# Changes to a minibinder against flagellar FliJ

The target was the flagellar FliJ protein from Rhodospirillales, possibly a single domain of it.

Target sequence: MLGEIQKDIVGHTGKREADKAYRALVKHRRQWRDARDRVAGAFSRIDQQRRAMELAVRDYEALQRSGGNAGWISGVVLEKIKARAKALDRVTGDMIHKARLAEDRKEQLYRAWRKHEERRRQRERERGMRDLGL

Starting binder: MAKKISKKIKKVAKELKKVSPKDKKGLKKLKKKWIKIDKEIGKASDEDFDAISVEDLILFLLIYRKLNKLLS

Predicted complex (target, then binder):
């Protein structure tokens, strides 16, 4: 008896909370997609600048090797720039990876909710057809 | 310090755009300015260096590449 009463209350609350959770998931999916795209765009621009810096350093090192003592840049400054490029590559890669994992998790939750919603909508269509004698 | 270094990099880049490729005296003057910036970056603390933007560091290296080509 108490279990049946609890089930009925959870059922009514669950339906309202499920509808609310569905609307929230749809809204959050749009917001997450937009935020993911902004984040991915920002990191892609930073990664592009990092690659350009790494290529410039490699060109400089090749020029240094071909000319013997031709380079005017101190080894200290060159190593500082190389270390920063490596640090940016690691940070950018970690952030892109974490953003992809978060989006994958959110997409999994959305697909599961969509399947649940589709089953509920089918039950309601079947009920409506019975009510109309179809 | 980092803003001062970035300003110097940008100033040399602007001057380099204006100097004739055949003006070797002007190019050598810019090379001396570039070398002073290199020394400042070398002496910079990690905090001051990290404050220099990636874009300005790329510009710093591109100035070197162009000056080396034009003065070679």
């Amino acid at each position: 008896m108490l279990g049946e009463i609890q089930k009925d209350i959870v059922g009514h609350t669950g339906k309202r909370e499920a509808d609310k959770a569905y609307r929230a998931l749809v809204k959050h999916r749009r917001q997450w997609r937009d935020a993911r795209d902004r984040v991915a765009g920002a990191f892609s621009r930073i990664d592009q600048q990092r690659r350009a810096m790494e290529l410039a350093v490699r060109d400089y090192e090749a020029l240094q090797r071909s000319g013997g003592n031709a380079g005017w840049i101190s080894g200290v400054v060159l190593e500082k720039i190389k270390a920063r490029a490596k640090a940016l590559d690691r940070v950018t890669g970690d952030m892109i990876h974490k953003a992809r994992l978060a989006e994958d998790r959110k997409e999994q939750l959305y697909r599961a909710w969509r399947k649940h919603e589709e089953r509920r909508r089918q039950r309601e269509r079947e009920r409506g057809m019975r009510d109309l004698g179809l | 310090m980092a803003k001062k270094i970035s300003k110097k990099i940008k100033k040399v880049a602007k001057e380099l755009k204006k100097v004739s490729p055949k003006d070797k005296k002007g190019l050598k003057k810019l090379k001396k300015k570039w070398i002073k910036i290199d020394k400042e970056i070398g002496k910079a603390s990690d905090e001051d260096f990290d404050a220099i933007s990636v874009e300005d560091l790329i510009l710093f290296l591109l100035i070197y590449r162009k000056l080396n080509k034009l003065l070679s």

All structures and outcomes below were computed predictions of the interface, and none was measured in a lab.

## G42E

The G42E mutant ranked about level with its parent, the best design so far, and was not kept. In the binder's second helix, G42 had made a backbone hydrogen bond to target K80. Glutamate preserved that bond, added one to target S74 and lay against V76. The extra contacts brought no clear gain, perhaps offset by the cost of ordering a flexible, charged side chain.

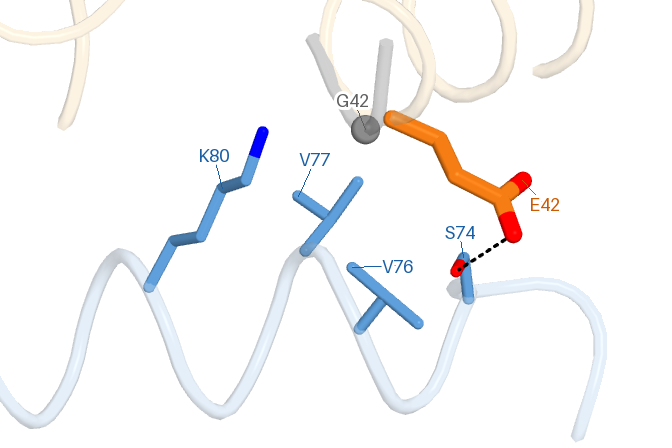
G42E near target S74, V76, V77 and K80, with the old side chain in gray, the new one in orange and target residues in blue. These views use one predicted model apiece and draw its polar contacts as dashes; the description keeps to bonds found in a majority of the models.

## I58V

I58V left predicted binding essentially unchanged, and the parent stayed. In the binder's fourth helix, I58 had rested against target Q49 and M53, while valine touched A52 and M53. A slightly smaller branched hydrophobe seemed to cover this patch equally well.

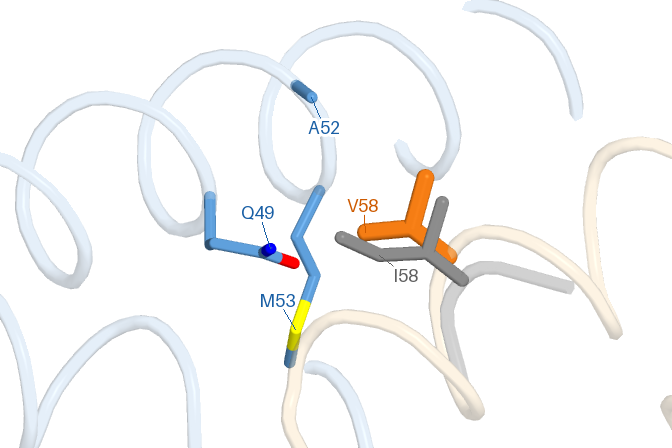
I58V beside target Q49, A52 and M53.

## Y64H and R65Q

Together, Y64H and R65Q came out even with the parent in the prediction and were set aside. Both lay in the fourth helix. Histidine kept the tyrosine's contacts with target Y60 and W72 and added A70, and binder F60 picked up target I81. Glutamine gave up the arginine's salt bridge to target D59 and only grazed that residue. The salt bridge appeared dispensable, although the other change could have masked its loss.

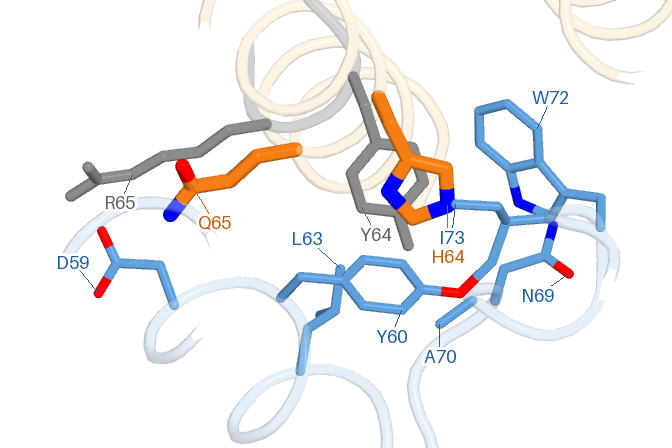
Y64H and R65Q with target D59, Y60, A70 and W72.

## V54N

V54N was predicted to improve binding and became the new parent. Near the start of the fourth helix, valine had touched only target L88. Asparagine kept that contact, settled against target Q49 and M53, and formed hydrogen bonds with Q49 and R84. Its small amide can both donate and accept hydrogen bonds, which probably suited a site where polar and hydrophobic side chains meet.

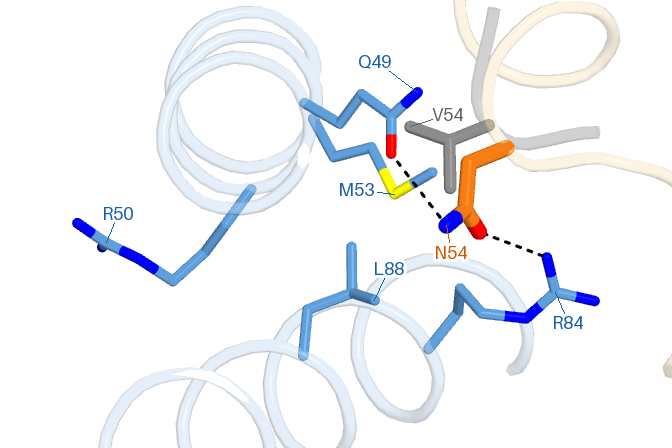
V54N among target Q49, M53, R84 and L88.

## Y64A and N68I

The mutant carrying Y64A and N68I came out far behind in the prediction and was dropped. Binder Y64 had lain against target Y60 and W72 and hydrogen-bonded to the backbone of A70, but alanine hardly reached the surface. Isoleucine at 68 extended the asparagine's W72 contact to target L63, A70 and I73. Binder L57, L61 and R65 also gained contacts, while D38 lost its hold on target S74. Removing the large ring was a plausible cause of the decline, though the two changes were not separated.

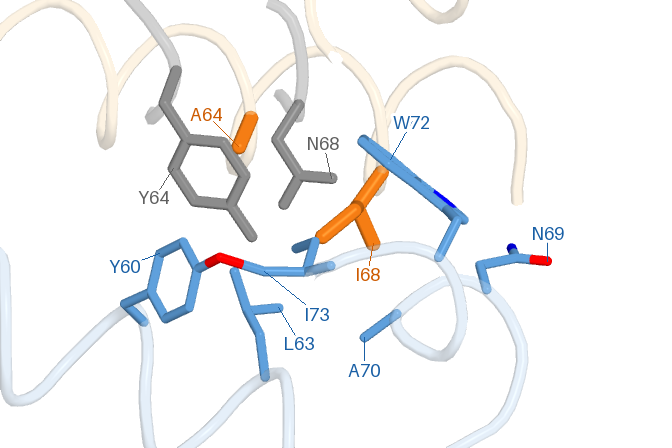
Y64A and N68I near target Y60, L63, A70, W72 and I73.

## L71A

With L71A, the ranking barely moved, so the parent was retained. Neither leucine nor alanine at this position, at the end of the binder's fourth helix, touched the target consistently. Shortening the side chain thus appeared to cost the interface little.

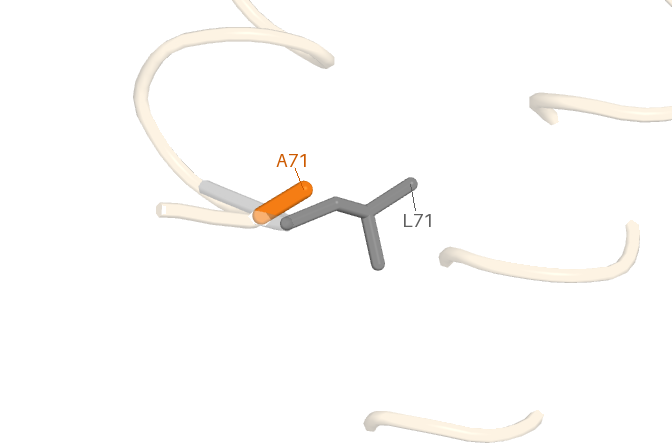
L71A, with no target residue near enough to be shown.

## W34I and N68I

Combining W34I with N68I gave stronger predicted binding, and both changes were carried forward. In the second helix, W34 had contacted target W72 and I73, whereas isoleucine had no lasting contact. I68 kept W72 and added target L63, a natural partner for a hydrophobic side chain. Binder F60 gained target I73 and V77, and binder L71 reached W72. Meanwhile, binder I35 lost W72 and Y64 lost its bond to target A70.

Packing around the target's W72 loop seemed to have shifted toward the fourth helix, but neither change could be credited alone. N68I had now appeared in both a lower-ranked and a higher-ranked mutant, so its context mattered.

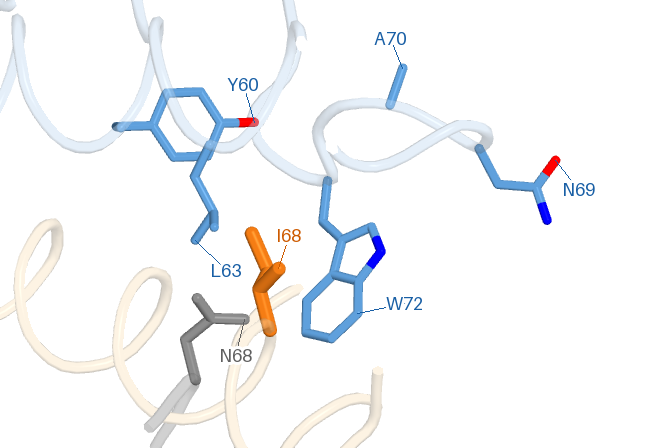
N68I beside target Y60, L63 and W72.

## N54D and L67Q

Predicted binding was much weaker with N54D and L67Q, and the pair was discarded. Aspartate at 54 stayed against target Q49, M53 and L88 and formed a salt bridge with R84, but the hydrogen bond to Q49 disappeared. In the fourth helix, Q67 only brushed target W72, which leucine had packed against. Binder F60 also lost target V77 and I81. The salt bridge did not rescue a mutant that had lost both an amide donor and a hydrophobic side chain, and either loss could have been responsible.

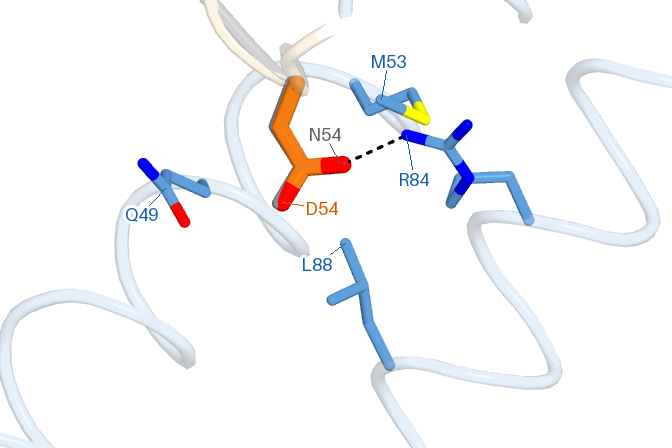
N54D with target Q49, M53, R84 and L88.

## G26K

G26K ranked alongside the parent and was not adopted. This position in the binder's second helix had no persistent target contact as glycine or as lysine. Lysine generally favors a helix more than glycine does, but no benefit showed here.

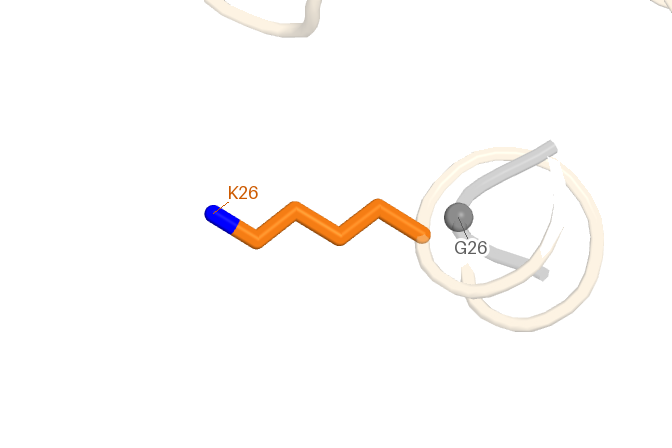
G26K, with no target residue within drawing range.

## I58K

I58K was predicted to impair binding severely, leaving the parent in place. Isoleucine had covered target Q49, A52 and M53, and lysine kept only A52. Nearby, binder N54 lost its hydrogen bond to Q49 and its contacts with M53 and L88. Since valine had been tolerated, the site seemed to favor a compact hydrophobe, with a long charged side chain unsettling its neighbor as well.

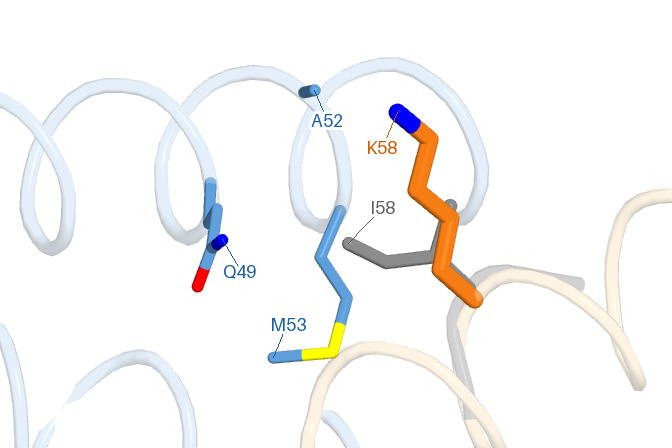
I58K next to target Q49, A52 and M53.

## N54V and I68N

Restoring two starting residues with N54V and I68N ranked far lower, and the parent kept N54 and I68. Valine still touched target Q49, M53 and L88 but could not make the side-chain hydrogen bonds to Q49 and R84. Asparagine at 68 held target W72 and lost L63. Binder F49 also lost its backbone bond to target R84, and I58 lost A52. The result agreed with the earlier gain from V54N, without showing how much each reversal cost.

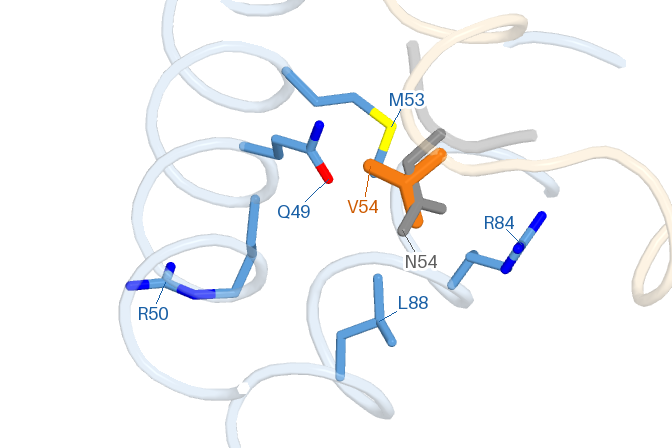
N54V among target Q49, M53, R84 and L88.

## L61F and I68R

The L61F and I68R mutant came out behind in the prediction and went no further. Midway along the fourth helix, phenylalanine kept the leucine's contacts with target A56, V57 and I81 and added I73 and L78. Arginine at 68 retained target L63 and W72 and reached G68 and N69. However, binder F60 lost target V77 and I81, and N54 lost L88. The larger ring may have crowded its neighbor, or the charge may have suited the hydrophobic patch poorly.

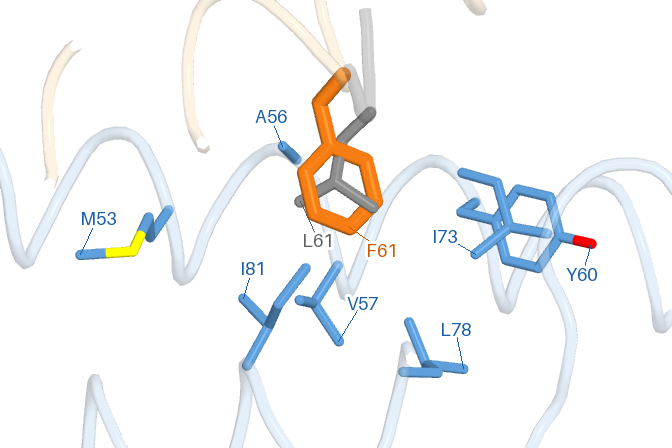
L61F with target A56, V57, I73, L78 and I81.

## N54H

N54H fell far behind the parent in the prediction and was rejected. Histidine lay against target Q49, M53, R84 and L88 but formed neither of the asparagine's hydrogen bonds. Its bulkier ring probably could not place its polar atoms as the amide had. Valine, aspartate and histidine had all lacked the bond to Q49, pointing to a need for specific geometry at binder position 54.

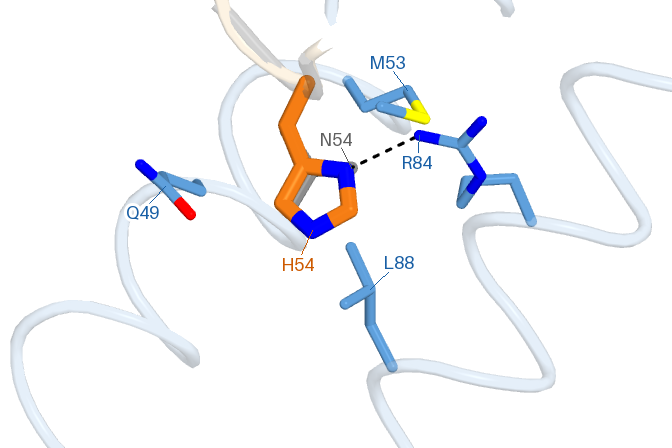
N54H beside target Q49, M53, R84 and L88.

## R65I

R65I ranked higher and took over as the parent. The arginine in the fourth helix had contacted target D59 and formed a salt bridge with it. Isoleucine still touched D59 and also nestled against target A56, Y60 and L63, while binder E55 lost a hydrogen bond to target Q49. Covering this largely hydrophobic patch was apparently worth more than the ion pair. That also fitted the earlier mutant containing R65Q, which had lost the bridge without gaining this packing and had ranked level.

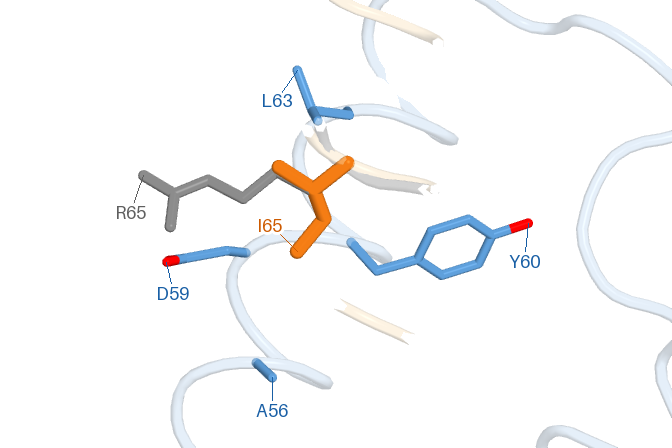
R65I with target A56, D59, Y60 and L63.

## D38A

Predicted binding was about the same with D38A, and aspartate was retained. From the second helix, D38 had touched target I73, S74 and V77 and hydrogen-bonded to the side chain and backbone of S74. Alanine merely skimmed V77, and binder F60, Y64 and I65 also lost some packing. New hydrogen bonds from binder K31 and Y64 to the backbone of target A70 and G71, respectively, may have compensated.

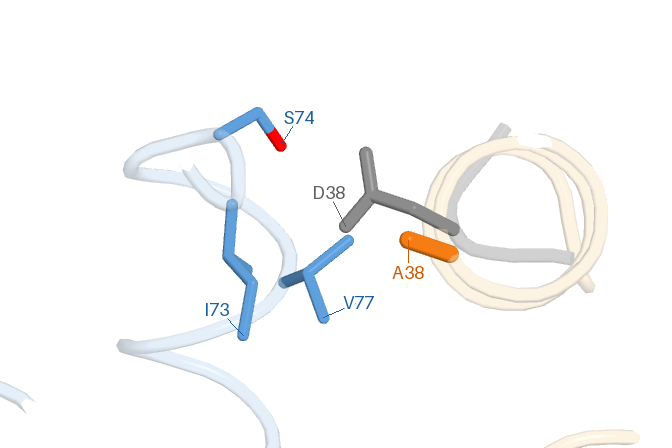
D38A near target I73, S74 and V77.

## I35S and K69R

I35S with K69R neither raised nor lowered the ranking appreciably, so the parent stood. Binder I35 had only glanced off target G71, and serine had no regular contact. Near the end of the fourth helix, arginine rested on target L63 as lysine had, consistent with their similar long aliphatic stems. Binder E55 regained its bond to target Q49, while D38 lost I73.

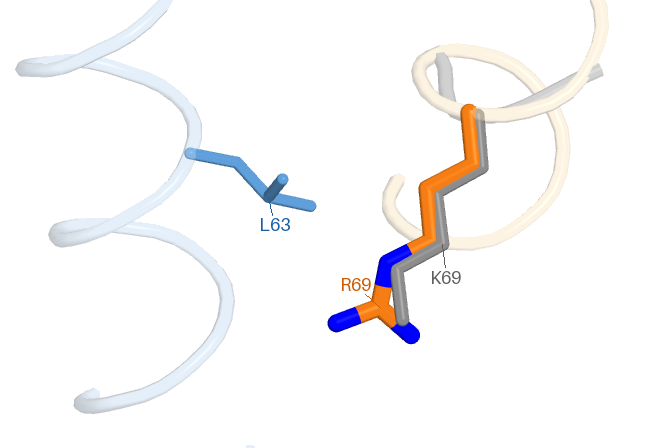
K69R beside target L63.

## Y64I and I68Y

Y64I and I68Y together finished level with the parent in the prediction and were not kept. Isoleucine at 64 preserved the contacts with target W72 and I73 and added Y60. Tyrosine at 68 kept target L63 and W72 but lost Y60, and binder F60 lost target V77 and I81. The aromatic and branched side chains seemed able to trade places, with each still providing nonpolar bulk around W72.

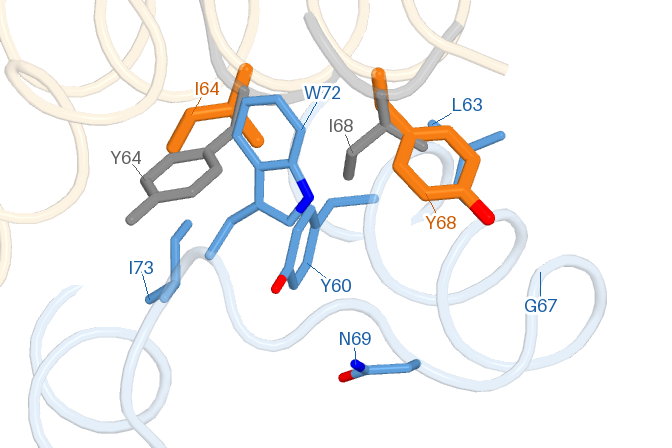
Y64I and I68Y among target Y60, L63, W72 and I73.

## L67A

L67A ranked far lower and was not carried forward. Binder L67 had no consistent target contact in this parent, yet the mutant yielded no reliable binding pose, so direct contacts did not explain the result. Leucine may have supported the binder's own fold or the placement of its fourth helix. The poor showing of the earlier mutant containing L67Q was compatible with that idea.

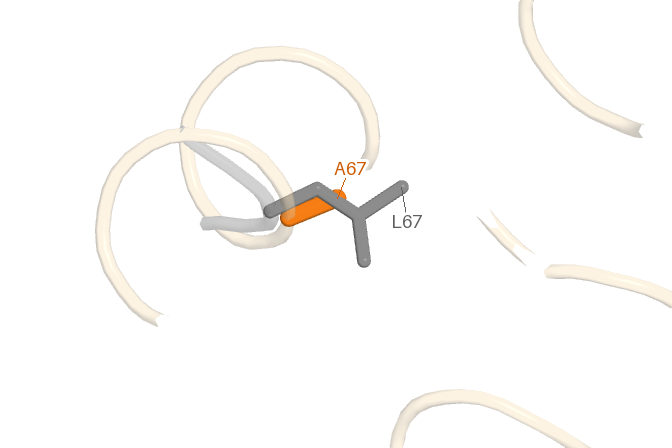
L67A overlaid on the parent's pose, with no target residue close enough to be shown.

## The final design and what the target favors

The best design was the parent established by R65I, carrying W34I, V54N, R65I and N68I. It ranked far above the starting binder, and its interface was predicted with confidence.

Final binder: MAKKISKKIKKVAKELKKVSPKDKKGLKKLKKKIIKIDKEIGKASDEDFDAISNEDLILFLLIYIKLIKLLS

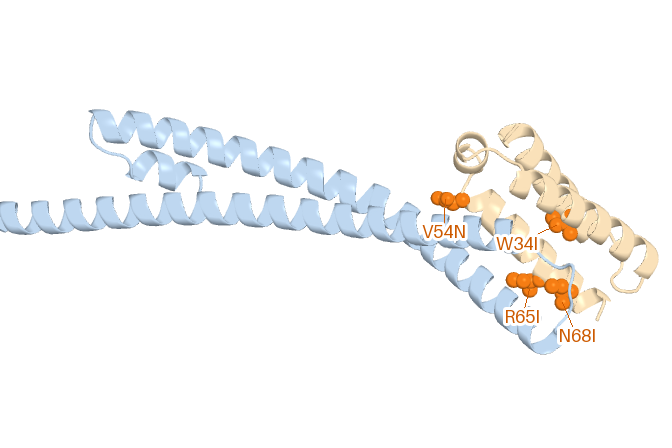
The final complex, with the target in pale blue, the binder in pale orange and side chains that differ from the start as orange spheres.

The predictions favored an interface carried mainly by the binder's fourth helix, with a small neutral amide at one end. Asparagine at 54 bonded to target Q49 and R84. Beside it, position 58 favored isoleucine or valine against target A52 and M53.

The rest of that face favored mostly hydrophobic side chains. Binder L57 met target M53 and R84, F60 covered I73, V77 and I81, and L61 lay against A56 and I81. Isoleucine at 65 was preferred to a salt bridge with target D59. Binder positions 64 and 68 suited substantial side chains around target W72, such as tyrosine and isoleucine in either order, though the evidence came from paired changes. Binder I41, A44, F49 and I52 supplied backbone hydrogen bonds to target K80 and R84, but were never varied. Positions 26, 38, 42 and 71 tolerated the substitutions tried.

The predictions argued most clearly against histidine at binder position 54, lysine at 58 and alanine at 67, even though L67 lacked a steady target contact. Aspartate at 54, alanine at 64, glutamine at 67, phenylalanine at 61 and arginine at 68 were also suspect, but each appeared only alongside another change. Added contacts or a new salt bridge did not reliably strengthen predicted binding.